# Antibody substitutions against a UPF0033 domain-containing protein

The target was a UPF0033 domain-containing protein from the TACK group, possibly a single domain of it: MSSLKIYKELDLTSSSCAGPIGELSSVIDELRDGEAVKVILGDEATKKDITLWSKKKGLKIVQESQEGSKYVLLISK

The starting antibody Fv, numbered sequentially along each chain, was: VH: QVQLQESGPGLVKPSQTLSLTCSFSGFSLSEEGIEVGWIRQPSGKGLEWLAYIDWDDDTGYNPSLKSRLTISKDTSKNQVSLKITSVTAADTAVYFCARDSIYPLDYWGQGTLVTVSS VL: DIQMTQSTSSLSASVGDRVTITCRASQRITSNLAWYQQKPGKAVKLLIYYASTLQSGVPSRFSGSGSGTDYTLTISSLQQEDFATYFCQQTYSDTVTFGQGTKLEIK

The predicted pose of the binder on its target:
């Protein structure tokens, strides 16, 4: 099918993570063409950080949405 | 404006071949990543996917019906066709065509009713 | 094949109600799920894709949620035009499958 397939969901709402960018970077390395990673974020500041990091890496933010109080990004290569 | 419209025979006798045509506008099957598919719905029942054909001539068929289905396209006419052989009353349904893009099945036709009856 | 189950085939509600429709997949589909609205004689309309993303032009009273195998469509305040049949579809595999539909009727 032509639509993007979500390869993996990452819940990055935990403040105990040493680096949410590190977890995201590992998943990005696994992505193939036609795939995206769904990233769940707990606050707007983290969403901004992930957005800036994604742009710097040449990644595409395909969609932004909300699930309740959480921010959701779909990121592809 | 993306639009799709199905056309079909309305009434088909058992054992005959059902031929359907999807005519569309506002996009082309020459566009990378675009697919057109067929879905049917028997009266009072759910949706059943039948087949797709994409811009790169890749096709897929519902495995339970594959031996009876043939999908084809005419990109210059913006048309996709479906044939279903050896029809029975179980093939009575509303038949839809729909586009698949970066968004799944984002545009559908209004459907055409086909009745298989003696 | 991935089976999609909508446990409720018919649901009655009144204008203004909050309505929830559920969909369960036979295996994890990683939010690769779409919701559709069907009215008789009309083209089927895509409402939501990737489980929670609204298609352009869809009213904000519609929302989607869920993960793994369990997904929901919510209409926060039902309007007269929302009486229809709602289908889920998994977009995880190349073999397309739909839920059997939930018909939303006026009480």
């Amino acid at each position: 099918m032509s639509s993007l397939k979500i390869y993996k969901e990452l819940d990055l709402t935990s403040s105990s993570c040493a680096g949410p960018i590190g977890e995201l970077s590992s998943v990005i390395d696994e992505l193939r063409d036609g795939e995206a990673v769904k990233v769940i974020l707990g606050d707007e500041a983290t969403k901004k950080d992930i957005t800036l990091w994604s742009k710097k890496k040449g990644l595409k933010i395909v969609q932004e949405s909300q699930e309740g109080s959480k921010y959701v990004l779909l990121i592809s290569k | 404006q993306v639009q799709l419209q199905e056309s079909g025979p309305g009434l088909v006798k058992p054992s005959q071949t059902l031929s359907l045509t999807c005519s569309f506008s506002g996009f082309s099957l020459s566009e990378e990543g675009i697919e057109v598919g067929w879905i049917r719905q028997p009266s009072g029942k759910g949706l059943e996917w039948l087949a797709y054909i994409d811009w790169d001539d890749d096709t897929g068929y519902n495995p339970s019906l594959k031996s009876r289905l043939t999908i084809s396209k005419d990109t210059s006419k913006n048309q996709v066709s479906l044939k279903i052989t050896s029809v029975t009353a179980a093939d009575t349904a509303v038949y839809f065509c729909a586009r698949d893009s970066i968004y799944p099945l984002d545009y559908w036709g209004q459907g055409t009713l086909v009745t298989v009856s003696s | 094949d991935i089976q999609m189950t909508q446990s409720t085939s018919s649901l009655s509600a009144s204008v203004g109600d909050r309505v929830t429709i559920t969909c369960r997949a036979s295996q994890r589909i990683t939010s690769n799920l779409a919701w559709y609205q069907q009215k008789p004689g009309k083209a089927v309309k895509l409402l939501i894709y990737y489980a929670s993303t609204l298609q352009s032009g869809v009213p904000s009273r519609f929302s989607g949620s869920g993960s793994g195998t369990d997904y929901t469509l919510t209409i926060s305040s039902l309007q007269q035009e929302d009486f229809a049949t709602y289908f889920c579809q998994q977009t995880y595999s190349d073999t397309v499958t739909f839920g059997q539909g939930t018909k939303l009727e006026i009480k």

All structures and binding changes described here were predicted by computation, not observed in experiments.

## 1. Light-chain N32->S

Here N32->S lowered predicted binding, so the starting design remained the incumbent. In CDR-L1, the asparagine had rested against target K5 and I6 and hydrogen-bonded to the I6 backbone. The mutant could not be placed reliably, but serine may have been too short to reach that backbone.

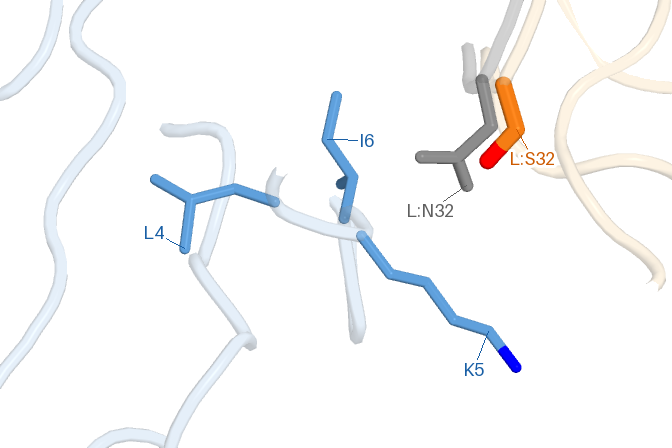
Light-chain N32->S overlaid on the incumbent's pose, with the old side chain gray, the new one orange, and target L4, K5 and I6 blue. The close-ups each come from a single predicted structure, whose polar contacts are dashed; the text goes by what most predictions agree on, which may be fewer bonds.

## 2. Heavy-chain S101->T with light-chain T30->F/Y92->N

Taken as a whole, this mutant was expected to bind less tightly than the incumbent. Heavy-chain S101 had used its backbone to hydrogen-bond with target S2 and S3. Light-chain T30 had touched target I6, K8 and E9, and light-chain Y92 had lain against target K5. The new geometry was uncertain, and no single substitution could be blamed.

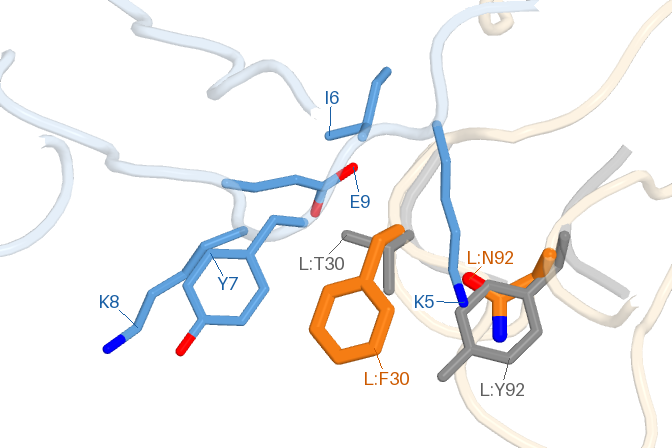
Light-chain T30->F/Y92->N beside target K5 through E9.

## 3. Light-chain D94->R

Against the incumbent, D94->R was predicted to make a poorer binder. This CDR-L3 aspartate had only grazed target M1, and the mutant had no dependable pose, so the contacts did not explain the loss.

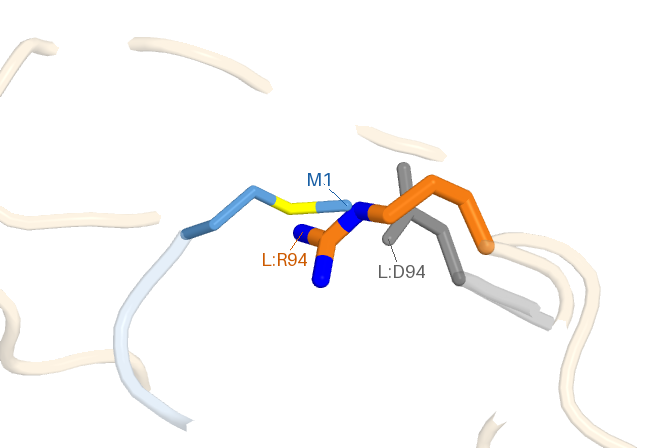
Light-chain D94->R with target M1.

## 4. Heavy-chain Y103->T with light-chain N32->V/S52->Y

Here the three substitutions lowered predicted binding. Heavy-chain Y103 had merely brushed target Q63, whereas light-chain N32 and S52 had hydrogen-bonded to the target's I6 backbone and E67, respectively. Valine's side chain cannot form such a bond, a plausible cost, although the mutant's placement was unresolved and the effects were inseparable.

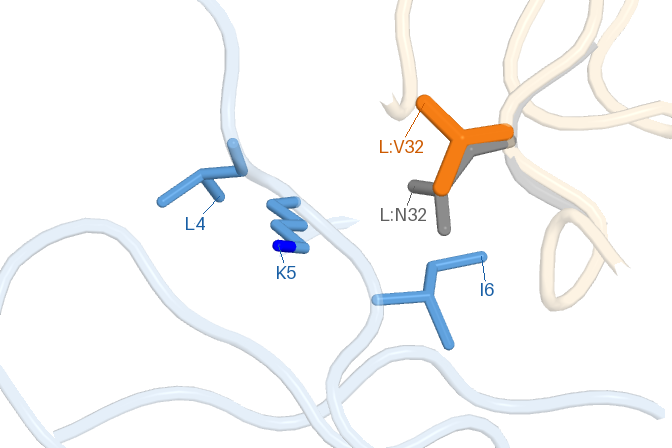
Light-chain N32->V overlaid on the incumbent's pose, with target L4, K5 and I6.

## 5. Heavy-chain E35->D with light-chain T30->I/Y92->L

Taken together, these substitutions were expected to tighten binding, and the mutant became the incumbent. In CDR-H1, the shorter D35 kept its contact with target M1 and its bond to the S2 backbone, adding one to the S2 side chain. Light-chain I30 extended its packing to target Y7, while light-chain L92 hydrogen-bonded through its backbone to target K5, where tyrosine had packed.

Heavy-chain Y52 and D100 also gained hydrogen bonds to the backbone of target M1 through S3. A closer fit around the target's N-terminus may have helped, but no substitution could be credited alone.

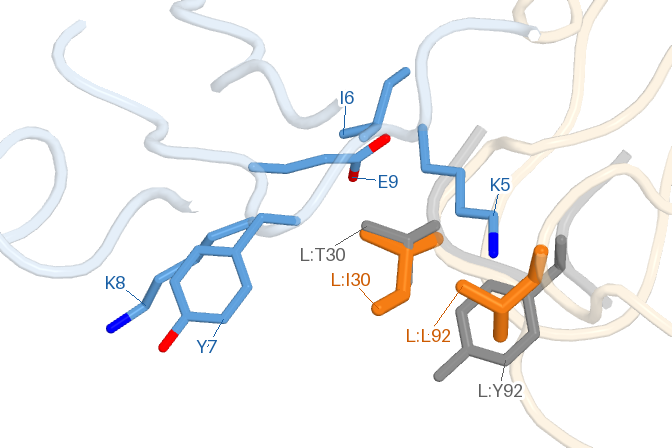
Light-chain T30->I/Y92->L beside target K5 through E9.

## 6. Light-chain N32->W

Against the incumbent, N32->W was predicted to make a far poorer binder. Asparagine had both touched target I6 and bonded to its backbone. No trustworthy pose emerged, but the bulky indole probably could not fit so near the target's main chain.

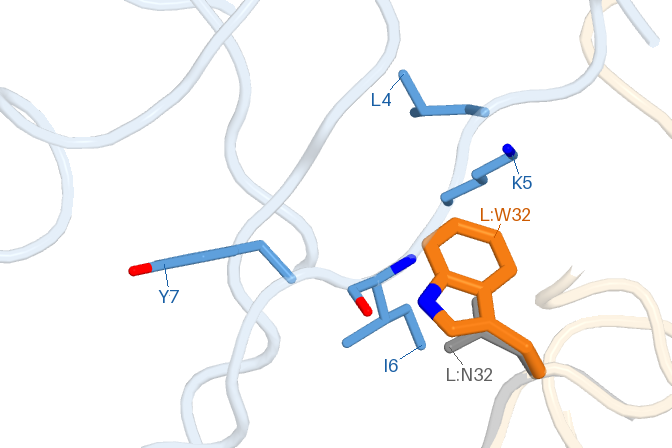
Light-chain N32->W overlaid on the incumbent's pose, with target L4 through Y7.

## 7. Heavy-chain D100->Y with light-chain N32->I/S52->R

Here the combination sharply lowered predicted binding. It replaced the side chains bonding to the target's S2 and S3 backbone, I6 backbone and E67, respectively. Arginine might in principle have paired with target E67, but the complex was too uncertain to show this or to apportion the loss.

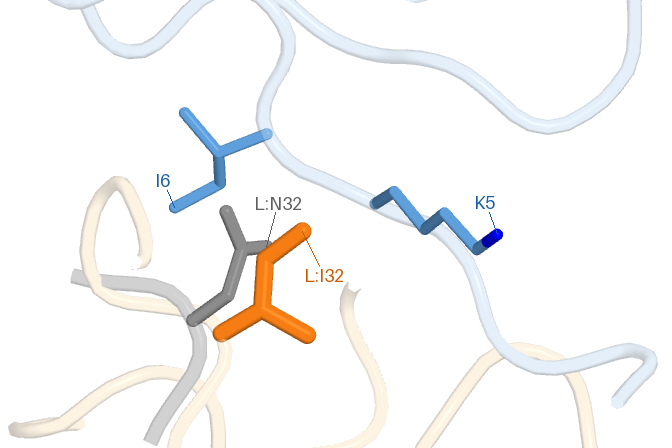
Light-chain N32->I overlaid on the incumbent's pose, with target K5 and I6.

## 8. Light-chain I30->F

Taken alone, I30->F was expected to weaken binding relative to the incumbent. Isoleucine had lain along target I6 through E9, whereas phenylalanine packed only against E9. Light-chain T53 gained a hydrogen bond to target Q63, but heavy-chain I102 lost its backbone pairing with target L4. The rigid ring apparently followed this surface less well than a compact, branched side chain.

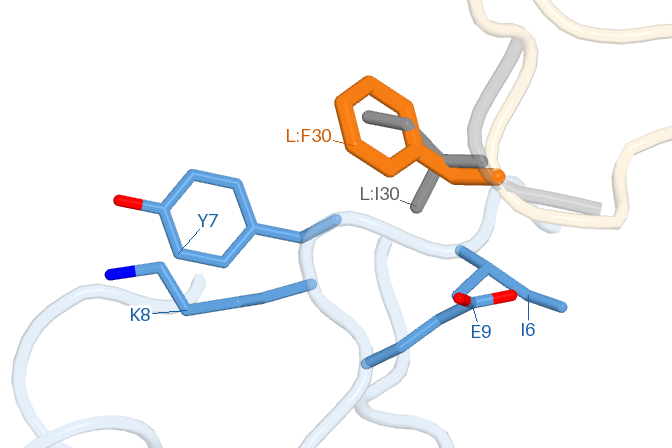
Light-chain I30->F beside target I6 through E9.

## 9. Heavy-chain D54->E

Against the incumbent, D54->E was predicted to leave binding about unchanged, and it was not kept. The CDR-H2 aspartate had scarcely reached target S2, while the longer glutamate hydrogen-bonded to the target M1 backbone. That bond may only have repaid the cost of desolvating and ordering a flexible side chain.

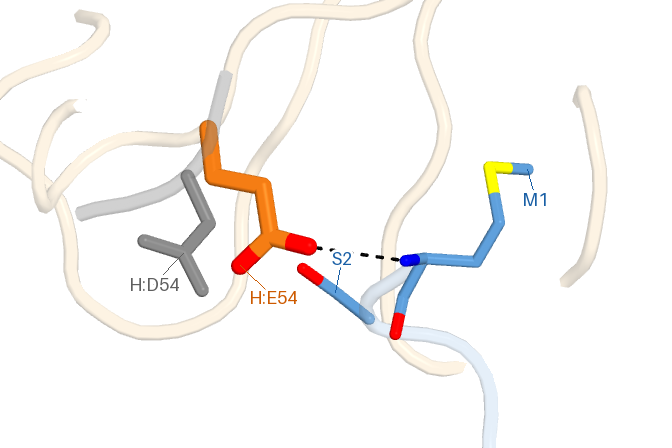
Heavy-chain D54->E with target M1 and S2.

## 10. Light-chain D94->Y

Here D94->Y lowered predicted binding. In this incumbent, the aspartate formed a salt bridge with target K5, which neutral tyrosine could not replace. Although the mutant's pose was unreliable, the losses with both arginine and tyrosine suggested that negative charge was useful here.

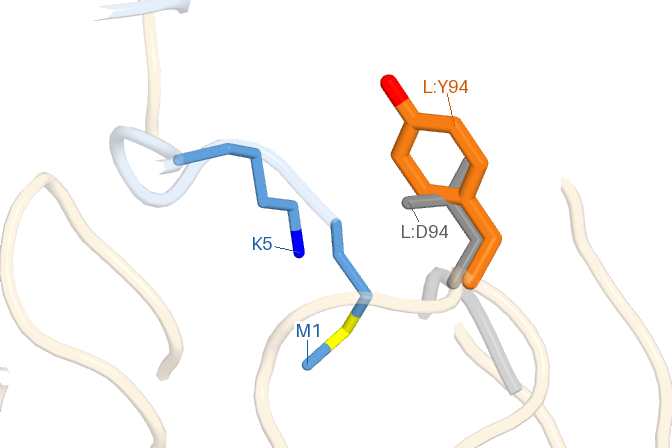
Light-chain D94->Y with target M1 and K5.

## 11. Heavy-chain D100->I

Taken alone, the D100->I mutant was expected to bind more tightly, and it became the incumbent. This CDR-H3 position gave up hydrogen bonds to the target S2 and S3 backbone, and now packed against S3 as well as M1. Heavy-chain D35 and W49 gained packing against target S2 and M1, respectively, while heavy-chain P104 lost its contact with target S3. A nonpolar neighbour probably suited the methionine better than a carboxylate, which is costly to bury.

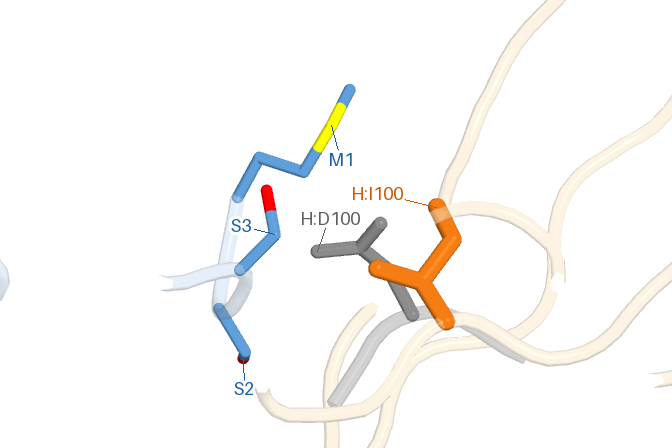
Heavy-chain D100->I with target M1, S2 and S3.

## 12. Heavy-chain D35->E with light-chain I30->S/T53->S

Against the incumbent, this set was predicted to make a poorer binder. Heavy-chain E35 kept its hydrogen bonds to target S2 but no longer packed there. Light-chain S30 only skimmed the target where isoleucine had covered Y7 through E9, while light-chain S53 still met target Q63.

Heavy-chain G33 gained a bond to target S2, but target S3 lost its packing with heavy-chain I100 and its backbone pairing with heavy-chain S101. Looser packing was a plausible cause, though no substitution was isolated.

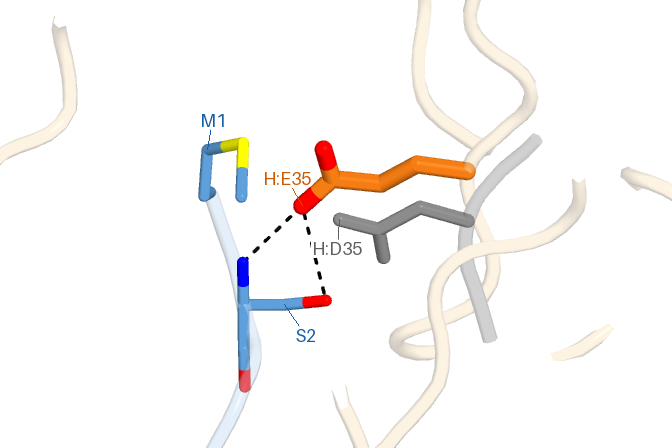
Heavy-chain D35->E with target M1 and S2.

## 13. Light-chain S31->H

Here S31->H kept predicted binding about steady, and the incumbent stayed. Serine had hydrogen-bonded to target E9 and K38. Histidine kept the E9 bond and added packing there, but lost K38. Light-chain S52 and T53 also lost packing against target E67 and Q63, so gains and losses may have cancelled.

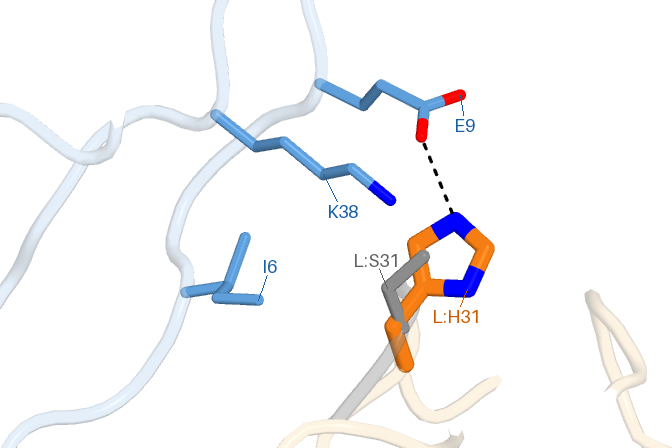
Light-chain S31->H with target I6, E9 and K38.

## 14. Light-chain N32->D

Taken alone, the N32->D mutant was expected to bind far less tightly than the incumbent. Its arrangement could not be established, but the chemistry offered an explanation. Aspartate matches asparagine in size yet lacks its amide hydrogen-bond donor. The bond to the target I6 backbone probably needed that donor, and burying a charge may have added to the penalty.

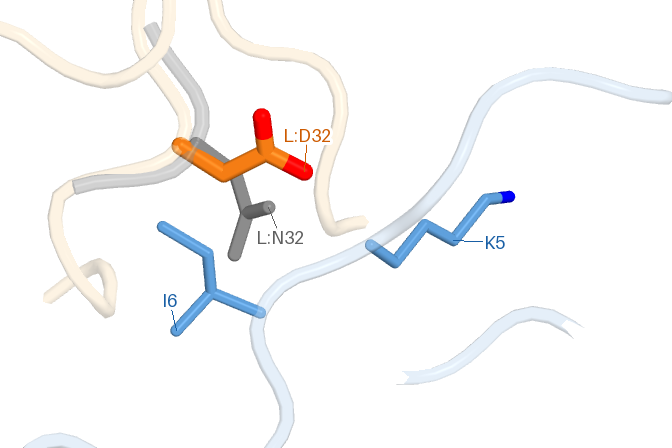
Light-chain N32->D overlaid on the incumbent's pose, with target K5 and I6.

## 15. Light-chain Y49->N

Against the incumbent, Y49->N was predicted to make a better binder, and it was carried forward. This framework position hydrogen-bonded to target Q63 both before and after. The gains lay elsewhere: heavy-chain Y103 and P104 settled against target Q63 and S3, respectively, and light-chain T53 bonded to target S65. The smaller side chain may have let its neighbours approach more closely.

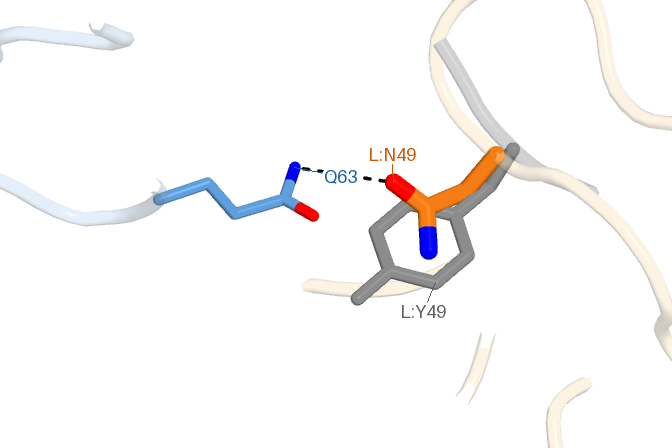
Light-chain Y49->N with target Q63.

## 16. Light-chain S31->D

Here S31->D left predicted binding roughly level and was not adopted. In place of serine's hydrogen bonds, aspartate formed a salt bridge with target K38 but sat near the negative target E9, so repulsion may have offset attraction. Target Q63 switched its hydrogen bond from light-chain N49 to T53 and lost packing with heavy-chain Y103. Light-chain S52 also lost its bond to target E67.

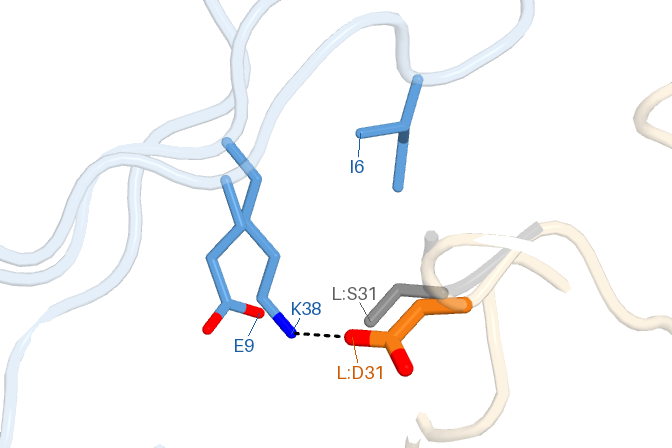
Light-chain S31->D with target I6, E9 and K38.

## The resulting design and the target's preferences

The best design was mutant 15, carrying heavy-chain E35->D/D100->I and light-chain T30->I/Y49->N/Y92->L. It was predicted to bind far better than the start, with moderate confidence in its interface.

Its sequence was: VH: QVQLQESGPGLVKPSQTLSLTCSFSGFSLSEEGIDVGWIRQPSGKGLEWLAYIDWDDDTGYNPSLKSRLTISKDTSKNQVSLKITSVTAADTAVYFCARISIYPLDYWGQGTLVTVSS VL: DIQMTQSTSSLSASVGDRVTITCRASQRIISNLAWYQQKPGKAVKLLINYASTLQSGVPSRFSGSGSGTDYTLTISSLQQEDFATYFCQQTLSDTVTFGQGTKLEIK

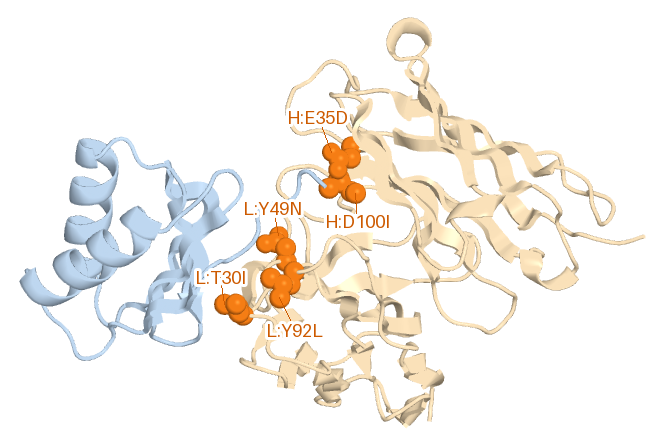
The whole final complex, with the target pale blue, the binder pale orange and the side chains that differ from the start as orange spheres.

The predictions favored a binder that held the target's N-terminal segment by both backbone and side chains. Nonpolar heavy-chain I100 suited target M1, and heavy-chain D35, adopted only in combination, bonded to target S2. The target backbone from S3 to I6 was held by the main chain of heavy-chain S101 and I102 and the side chains of light-chain Y50 and N32. Every mutant lacking that asparagine fared worse.

Elsewhere on the light chain, the predictions favored a branched aliphatic residue at 30 against target Y7 and K8, an acid at 94 for target K5, and a compact amide at 49 beside target Q63. Serine sufficed at 31, between the opposite charges of target E9 and K38. The light-chain changes to avoid were replacing N32, placing an aromatic ring at 30 and removing the negative charge at 94.